# Side-chain edits at the interface of a minibinder with YfaA

A phenylalanine on a loop of Lactococcus YfaA marks one end of the target site, and a tyrosine on a helix marks the other. A 70-residue minibinder lays two helices across them. None of these binders has been made or assayed, and all structures and binding effects are predictions.

Target sequence: MLLAVNIAVVGVIGYRITRHRDQQLLDKVSVIKGVNKVADLSTNTEQLNTVMNKYLNEFQGNQMTYKFYLSDKAVLEGSYKLFGTKIPLYLYFEPYALNDGSINLQVTSISIGTLSLPAKTALSYIKGAYKLPPFVNINANKQEVLIDLPQIAIGKDTFLQAGKLDIKSDQFVFHVMQK

Starting binder: QSEEEELEEFLQMLLRYLRRAYEEAMRESEGESREERERIRREYEEMKRFLREFHERAMRAKRAREAAAQ

The phenylalanine, target F83, sits among binder L18, A21, Y22, A25, I40, E43 and Y44. The tyrosine, target Y125, meets binder L7, F10, F54, H55 and A58. Each variant edits the parent sequence, meaning the best binder so far.

## 1. L7H, F10L, L11H, F54L

Carrying these edits, the binder forms a stronger predicted interaction with the target than the starting design does. Binder H7 keeps the contact with target Y125 and adds a hydrogen bond to S124. The smaller L10 and L54 stay against target Y125, although the first gives up target L117 and P118 and the second I126. Binder position 11 remains peripheral. The hydrogen bond may help, but no edit is isolated. This variant becomes the parent sequence.

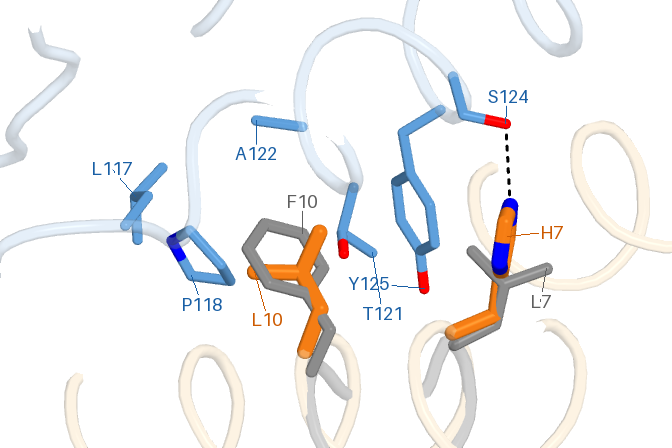
Binder edits F10L and L7H near target T121, A122, S124 and Y125, with old side chains gray, new ones orange and target residues blue. In every panel, a dashed line is a polar contact in that particular model; the text counts only contacts that most of the models share.

## 2. E6I, E46A, E53L, A61I

Predicted binding under these edits is severely impaired. Binder I6 rests on target T121, which the glutamate only grazed, while binder positions 46 and 53 make no lasting contact. Binder I61, like the alanine before it, lies against target G128. Glycine allows helices to approach closely, so a branched side chain may hold them apart, though the contacts alone do not explain the loss. The parent sequence stands.

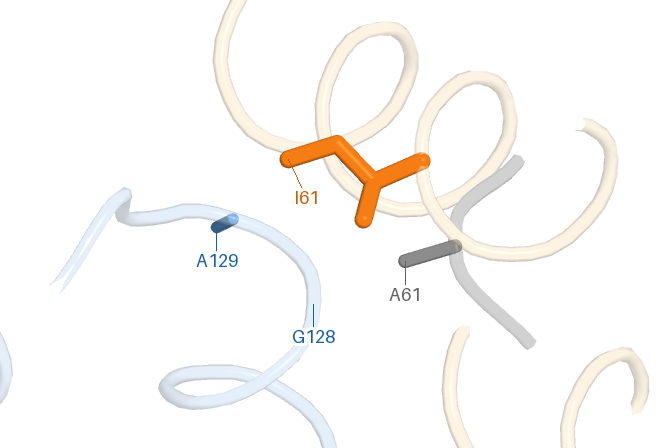
Binder edit A61I beside target G128 and A129.

## 3. A21V, F50L, E53V, R65G

Against the target, this variant is predicted to perform about on par with the parent sequence, which is retained. Binder V21 reaches target I87 as well as F83, whereas R65G removes a hydrogen bond to target S124. Binder position 50 stays marginal and 53 stays clear of the target. Elsewhere, binder R57 loses its bond to target A129. Gains and losses may cancel.

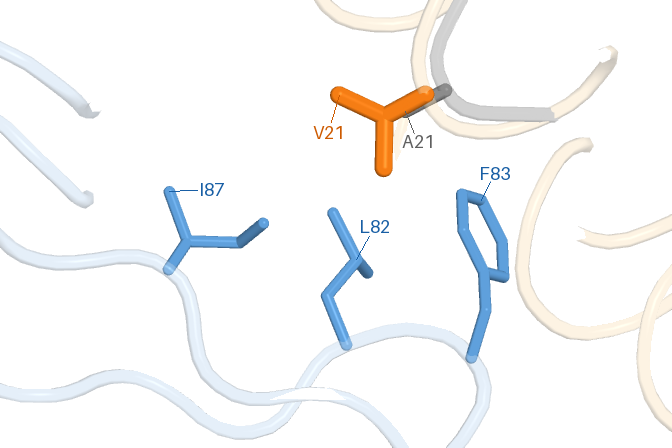
Binder edit A21V beside target L82, F83 and I87.

## 4. E46L, M47F, E53M, R57N

For these edits, computed binding deteriorates relative to the parent sequence. Binder F47 settles against target Y80 and L82, which the methionine only brushed, while binder L46 and M53 find no partner. Binder N57 still touches target A129 but lacks the longer arginine's hydrogen bond to its backbone. That loss may outweigh the added packing. The edits are dropped.

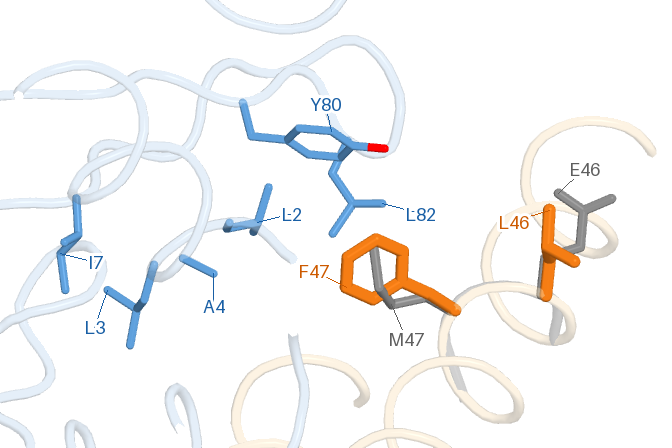
Binder edits M47F and E46L, with target L2, L3, Y80 and L82.

## 5. A21L, K62L

Carrying A21L and K62L, the binder is predicted to hold the target more strongly than the parent sequence does. Binder L21 offers target F83 a larger nonpolar surface than alanine, while position 62 makes no stable contact before or after. Binder Y17 leaves target I87 and gains a hydrogen bond to the T114 backbone, and binder H7 trades its bond to target S124 for packing. A better fit around these target loops is a plausible cause. Both edits enter the parent sequence.

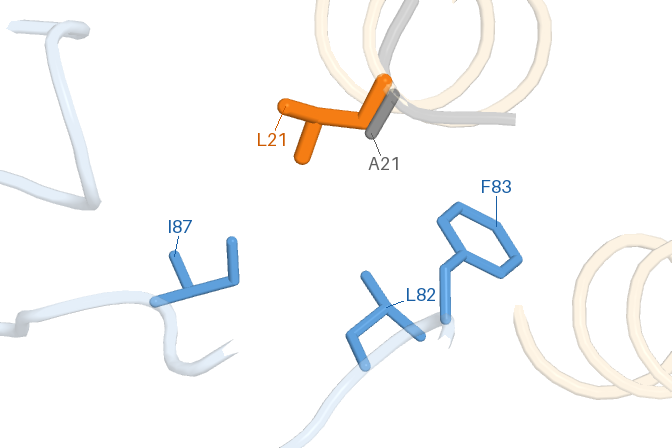
Binder edit A21L beside target L82, F83 and I87.

## 6. H7F, L14K, Y22F, E35G

Modelled binding under these edits is greatly impaired. Binder L14 lightly touches target I112, L115 and L117; the lysine instead hydrogen-bonds to target Y125, which loses its packing with binder L54 and its bond to H55. Burying a charge beside this nonpolar patch is probably costly. Binder F7 adds contact with target T121, binder F22 stays on target F83, and position 35 lies outside the interface. The parent sequence is kept.

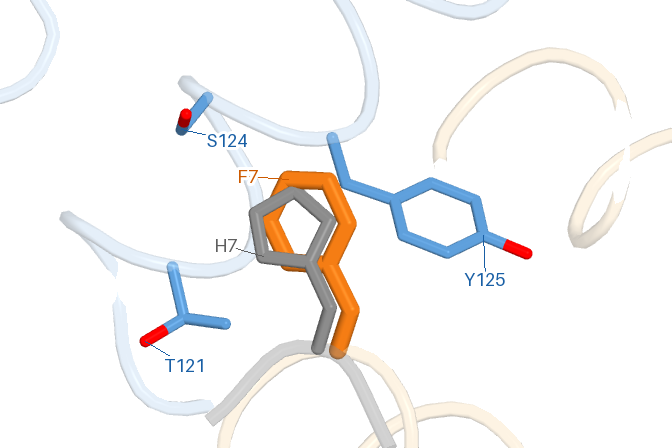
Binder edit H7F beside target T121, S124 and Y125.

## 7. H11F, L14M, R34E, A61G

This variant is predicted to perform better against the target than the parent sequence. Binder M14, flexible and uncharged, now lies against target Y125, and binder H55 gains packing there too. G61 only skims target G128, while binder R65 gains a bond to the backbone of target S124, perhaps because the helices can draw closer. Binder position 11 remains marginal and 34 makes no steady contact. Tighter enclosure of target Y125 may explain the gain. All four edits pass into the parent sequence.

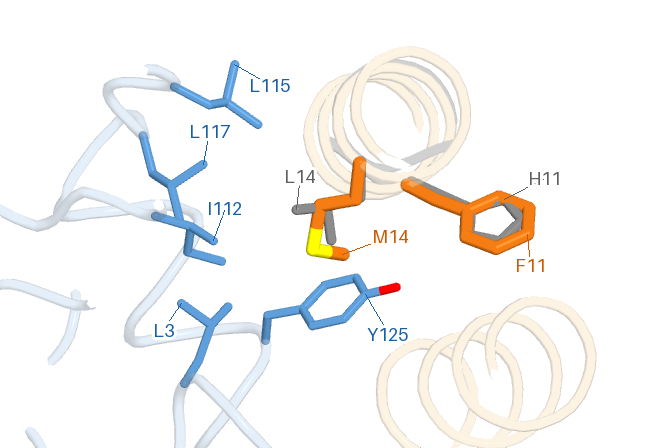
Binder edits L14M and H11F, with target I112, L115, L117 and Y125.

## 8. Y17L, R57M

With Y17L and R57M, predicted binding deteriorates relative to the parent sequence. Binder L17 keeps target I112 and L115 but loses G113 and the hydrogen bond to the T114 backbone. Binder M57 likewise touches target A129 without bonding to it. Each edit removes a polar link to the target backbone, and either could account for the decline. Neither is kept.

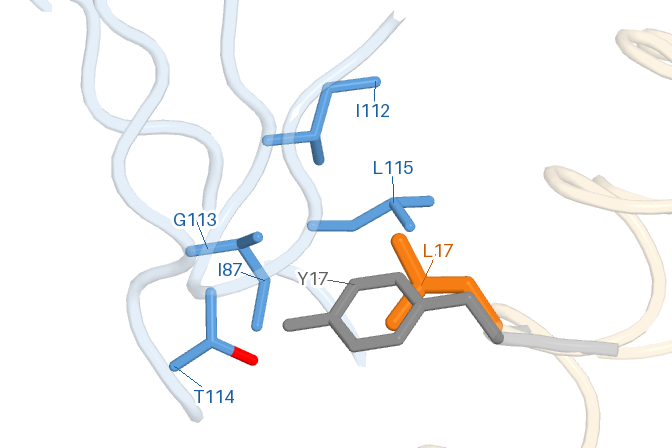
Binder edit Y17L beside target I112, G113, T114 and L115.

## 9. E3N, L54V

Carrying E3N and L54V, the binder forms a modelled interaction that roughly matches that of the parent sequence. Binder position 3 loses faint contacts with target S124 and N141. The shorter V54 retains target Y125 but no longer reaches A129 or Y130. Those contacts may be dispensable, or offset by a restored bond from binder H7 to target S124. The parent sequence is unchanged.

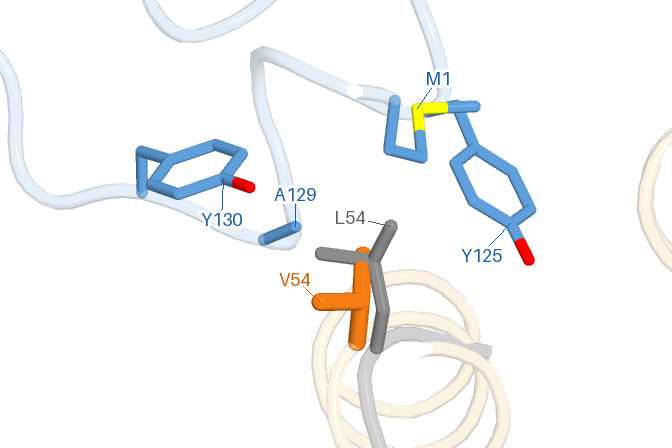
Binder edit L54V, with target M1, Y125, A129 and Y130.

## 10. E6K, A25G, E43K, M47Q

Predicted binding under these edits is essentially preserved. Binder K43 still lies on target L82 and F83 but loses the bond to the F83 backbone, and binder G25 hardly reaches that residue. Binder Q47 replaces packing on target Y80 with a hydrogen bond and adds contact with L82. Binder position 6 still just grazes target T121. This edge appears tolerant of polar substitutions, but the parent sequence stays.

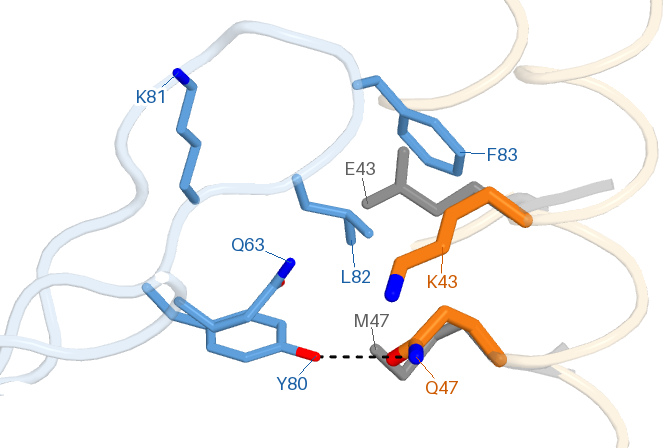
Binder edits E43K and M47Q beside target Y80, K81, L82 and F83.

## 11. F50L, A58E

Against the target, this variant is expected to perform far worse than the parent sequence. Binder L50 keeps the contact with target M1. Binder E58 gains a hydrogen bond to target S124 but puts a carboxylate where a methyl group met Y125, and binder M14 shifts from that ring to target I112. Crowding and charge burial probably cost more than the new bond returns. The edits are dropped.

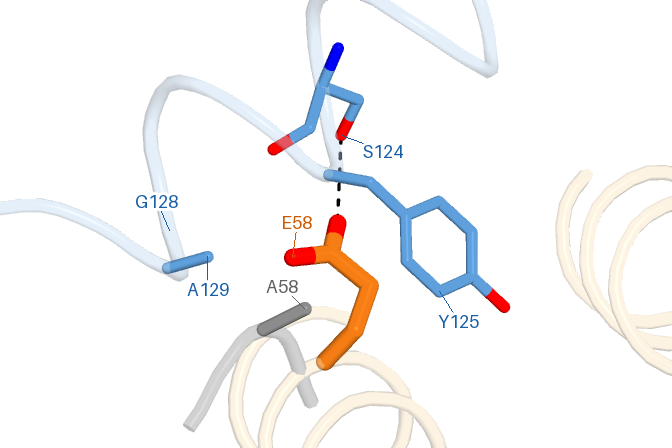
Binder edit A58E beside target S124, Y125, G128 and A129.

## 12. L18M, Y22F, A58E, R65P

For these edits, computed binding deteriorates sharply relative to the parent sequence, which stands. Binder E58 again bonds to target S124, and binder M14 again leaves target Y125. R65P removes contacts with target S124 and K127 and may distort the binder helix. Binder M18 moves from target F83 to L82, while F22 keeps the tyrosine's contact. The repeated pattern implicates A58E, although it never appears alone.

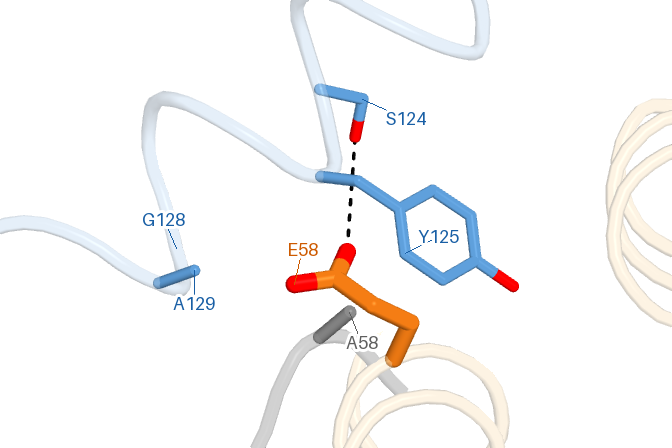
Binder edit A58E, with target S124, Y125, G128 and A129.

## 13. Y17F, Y44H, L51I, A58S

Carrying these edits, the binder forms a weaker predicted interaction than the parent sequence does. Lacking a hydroxyl, binder F17 loses the bond to the target T114 backbone, along with contact at G113. Binder S58 brings a polar group against target Y125. Binder H44 still meets target F83, and position 51 remains marginal. The parallel with Y17L suggests that the hydroxyl matters, though serine may contribute. No edit is kept.

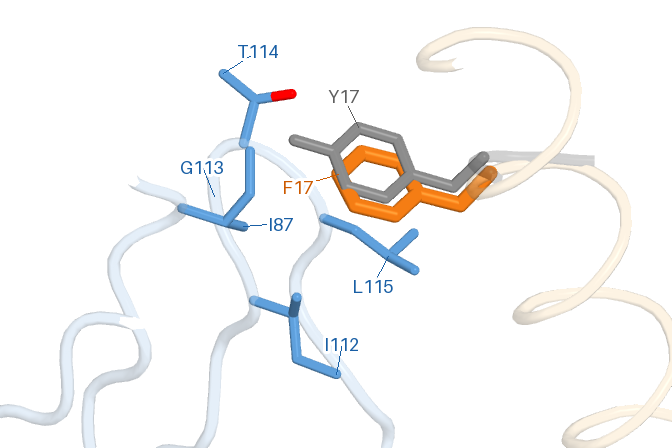
Binder edit Y17F beside target I112, G113, T114 and L115.

## 14. R57M, R65A

Modelled binding under R57M and R65A is impaired. Binder M57 retains packing on target A129 without the backbone bond, and A65 gives up the bonds to target S124 and contact with K127. Since variant 3 lost hydrogen bonds from both arginines without a net penalty, their value probably depends on the surrounding residues. The parent sequence stands.

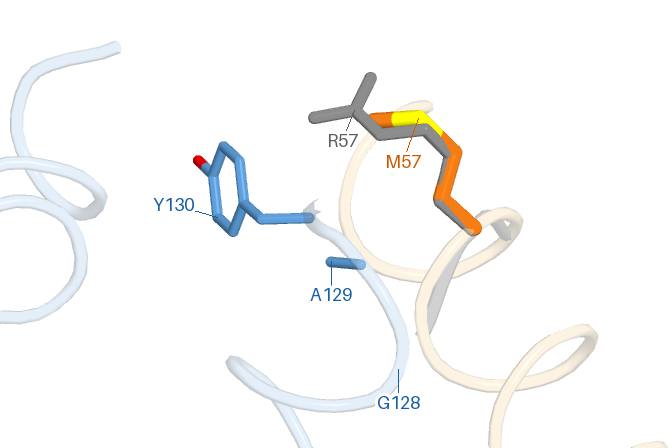
Binder edit R57M beside target G128, A129 and Y130.

## 15. E6M, F11Y, R57V, A58G

This variant is predicted to perform far worse against the target than the parent sequence. Binder V57 cannot supply the bond to the target A129 backbone. Binder G58 scarcely reaches target Y125, and binder M14 and Y11 lose touch with it. Binder M6 gains packing on target T121, but a loosened pocket and a helix weakened by glycine may dominate. The edits are dropped.

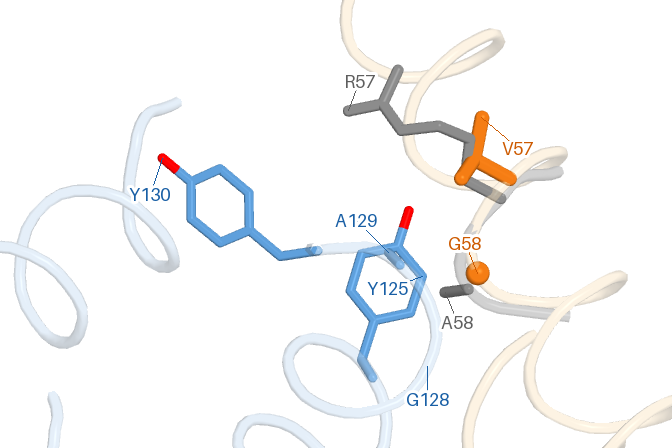
Binder edits R57V and A58G beside target Y125, G128, A129 and Y130.

## Final design and site preferences

Variant 7 is the best overall and is predicted to bind far better than the start. It carries L7H, F10L, L11F, L14M, A21L, R34E, F54L, A61G and K62L.

Final binder: QSEEEEHEELFQMMLRYLRRLYEEAMRESEGESEEERERIRREYEEMKRFLRELHERAMRGLRAREAAAQ

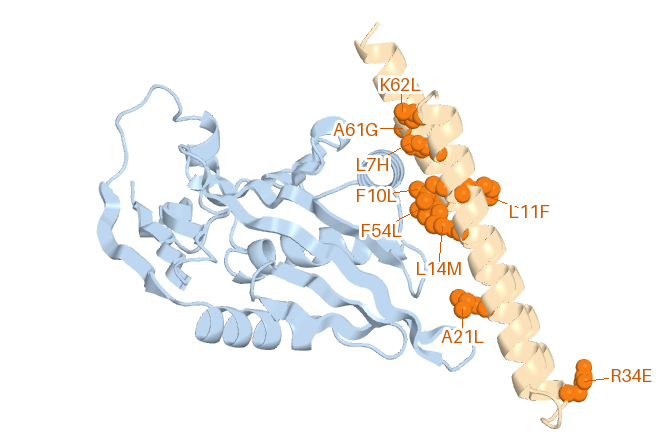
The final complex, with the target pale blue, the binder pale orange and side chains that differ from the start as orange spheres.

Because edits come in groups, preferences at single positions are inferences. The predictions favor a close, uncharged enclosure of target Y125, formed by histidines at binder 7 and 55, leucine at 10, methionine at 14, leucine or valine at 54, and alanine at 58. Around target F83 they favor a largely nonpolar pocket, with binder L21 joining L18, Y22, I40 and Y44.

They also favor side chains that bond to the target backbone: binder Y17 to target T114, binder R57 to target A129 and, less certainly, binder R65 to target S124. Binder positions 43 and 47 tolerate polar replacements.

The predictions disfavor lysine at binder 14, replacement of A58 by glutamate, serine or glycine, loss of the hydrogen-bonding groups at 17 and 57, and possibly bulk at 61, opposite target G128. An added hydrogen bond does not appear to repay disturbed packing around target Y125.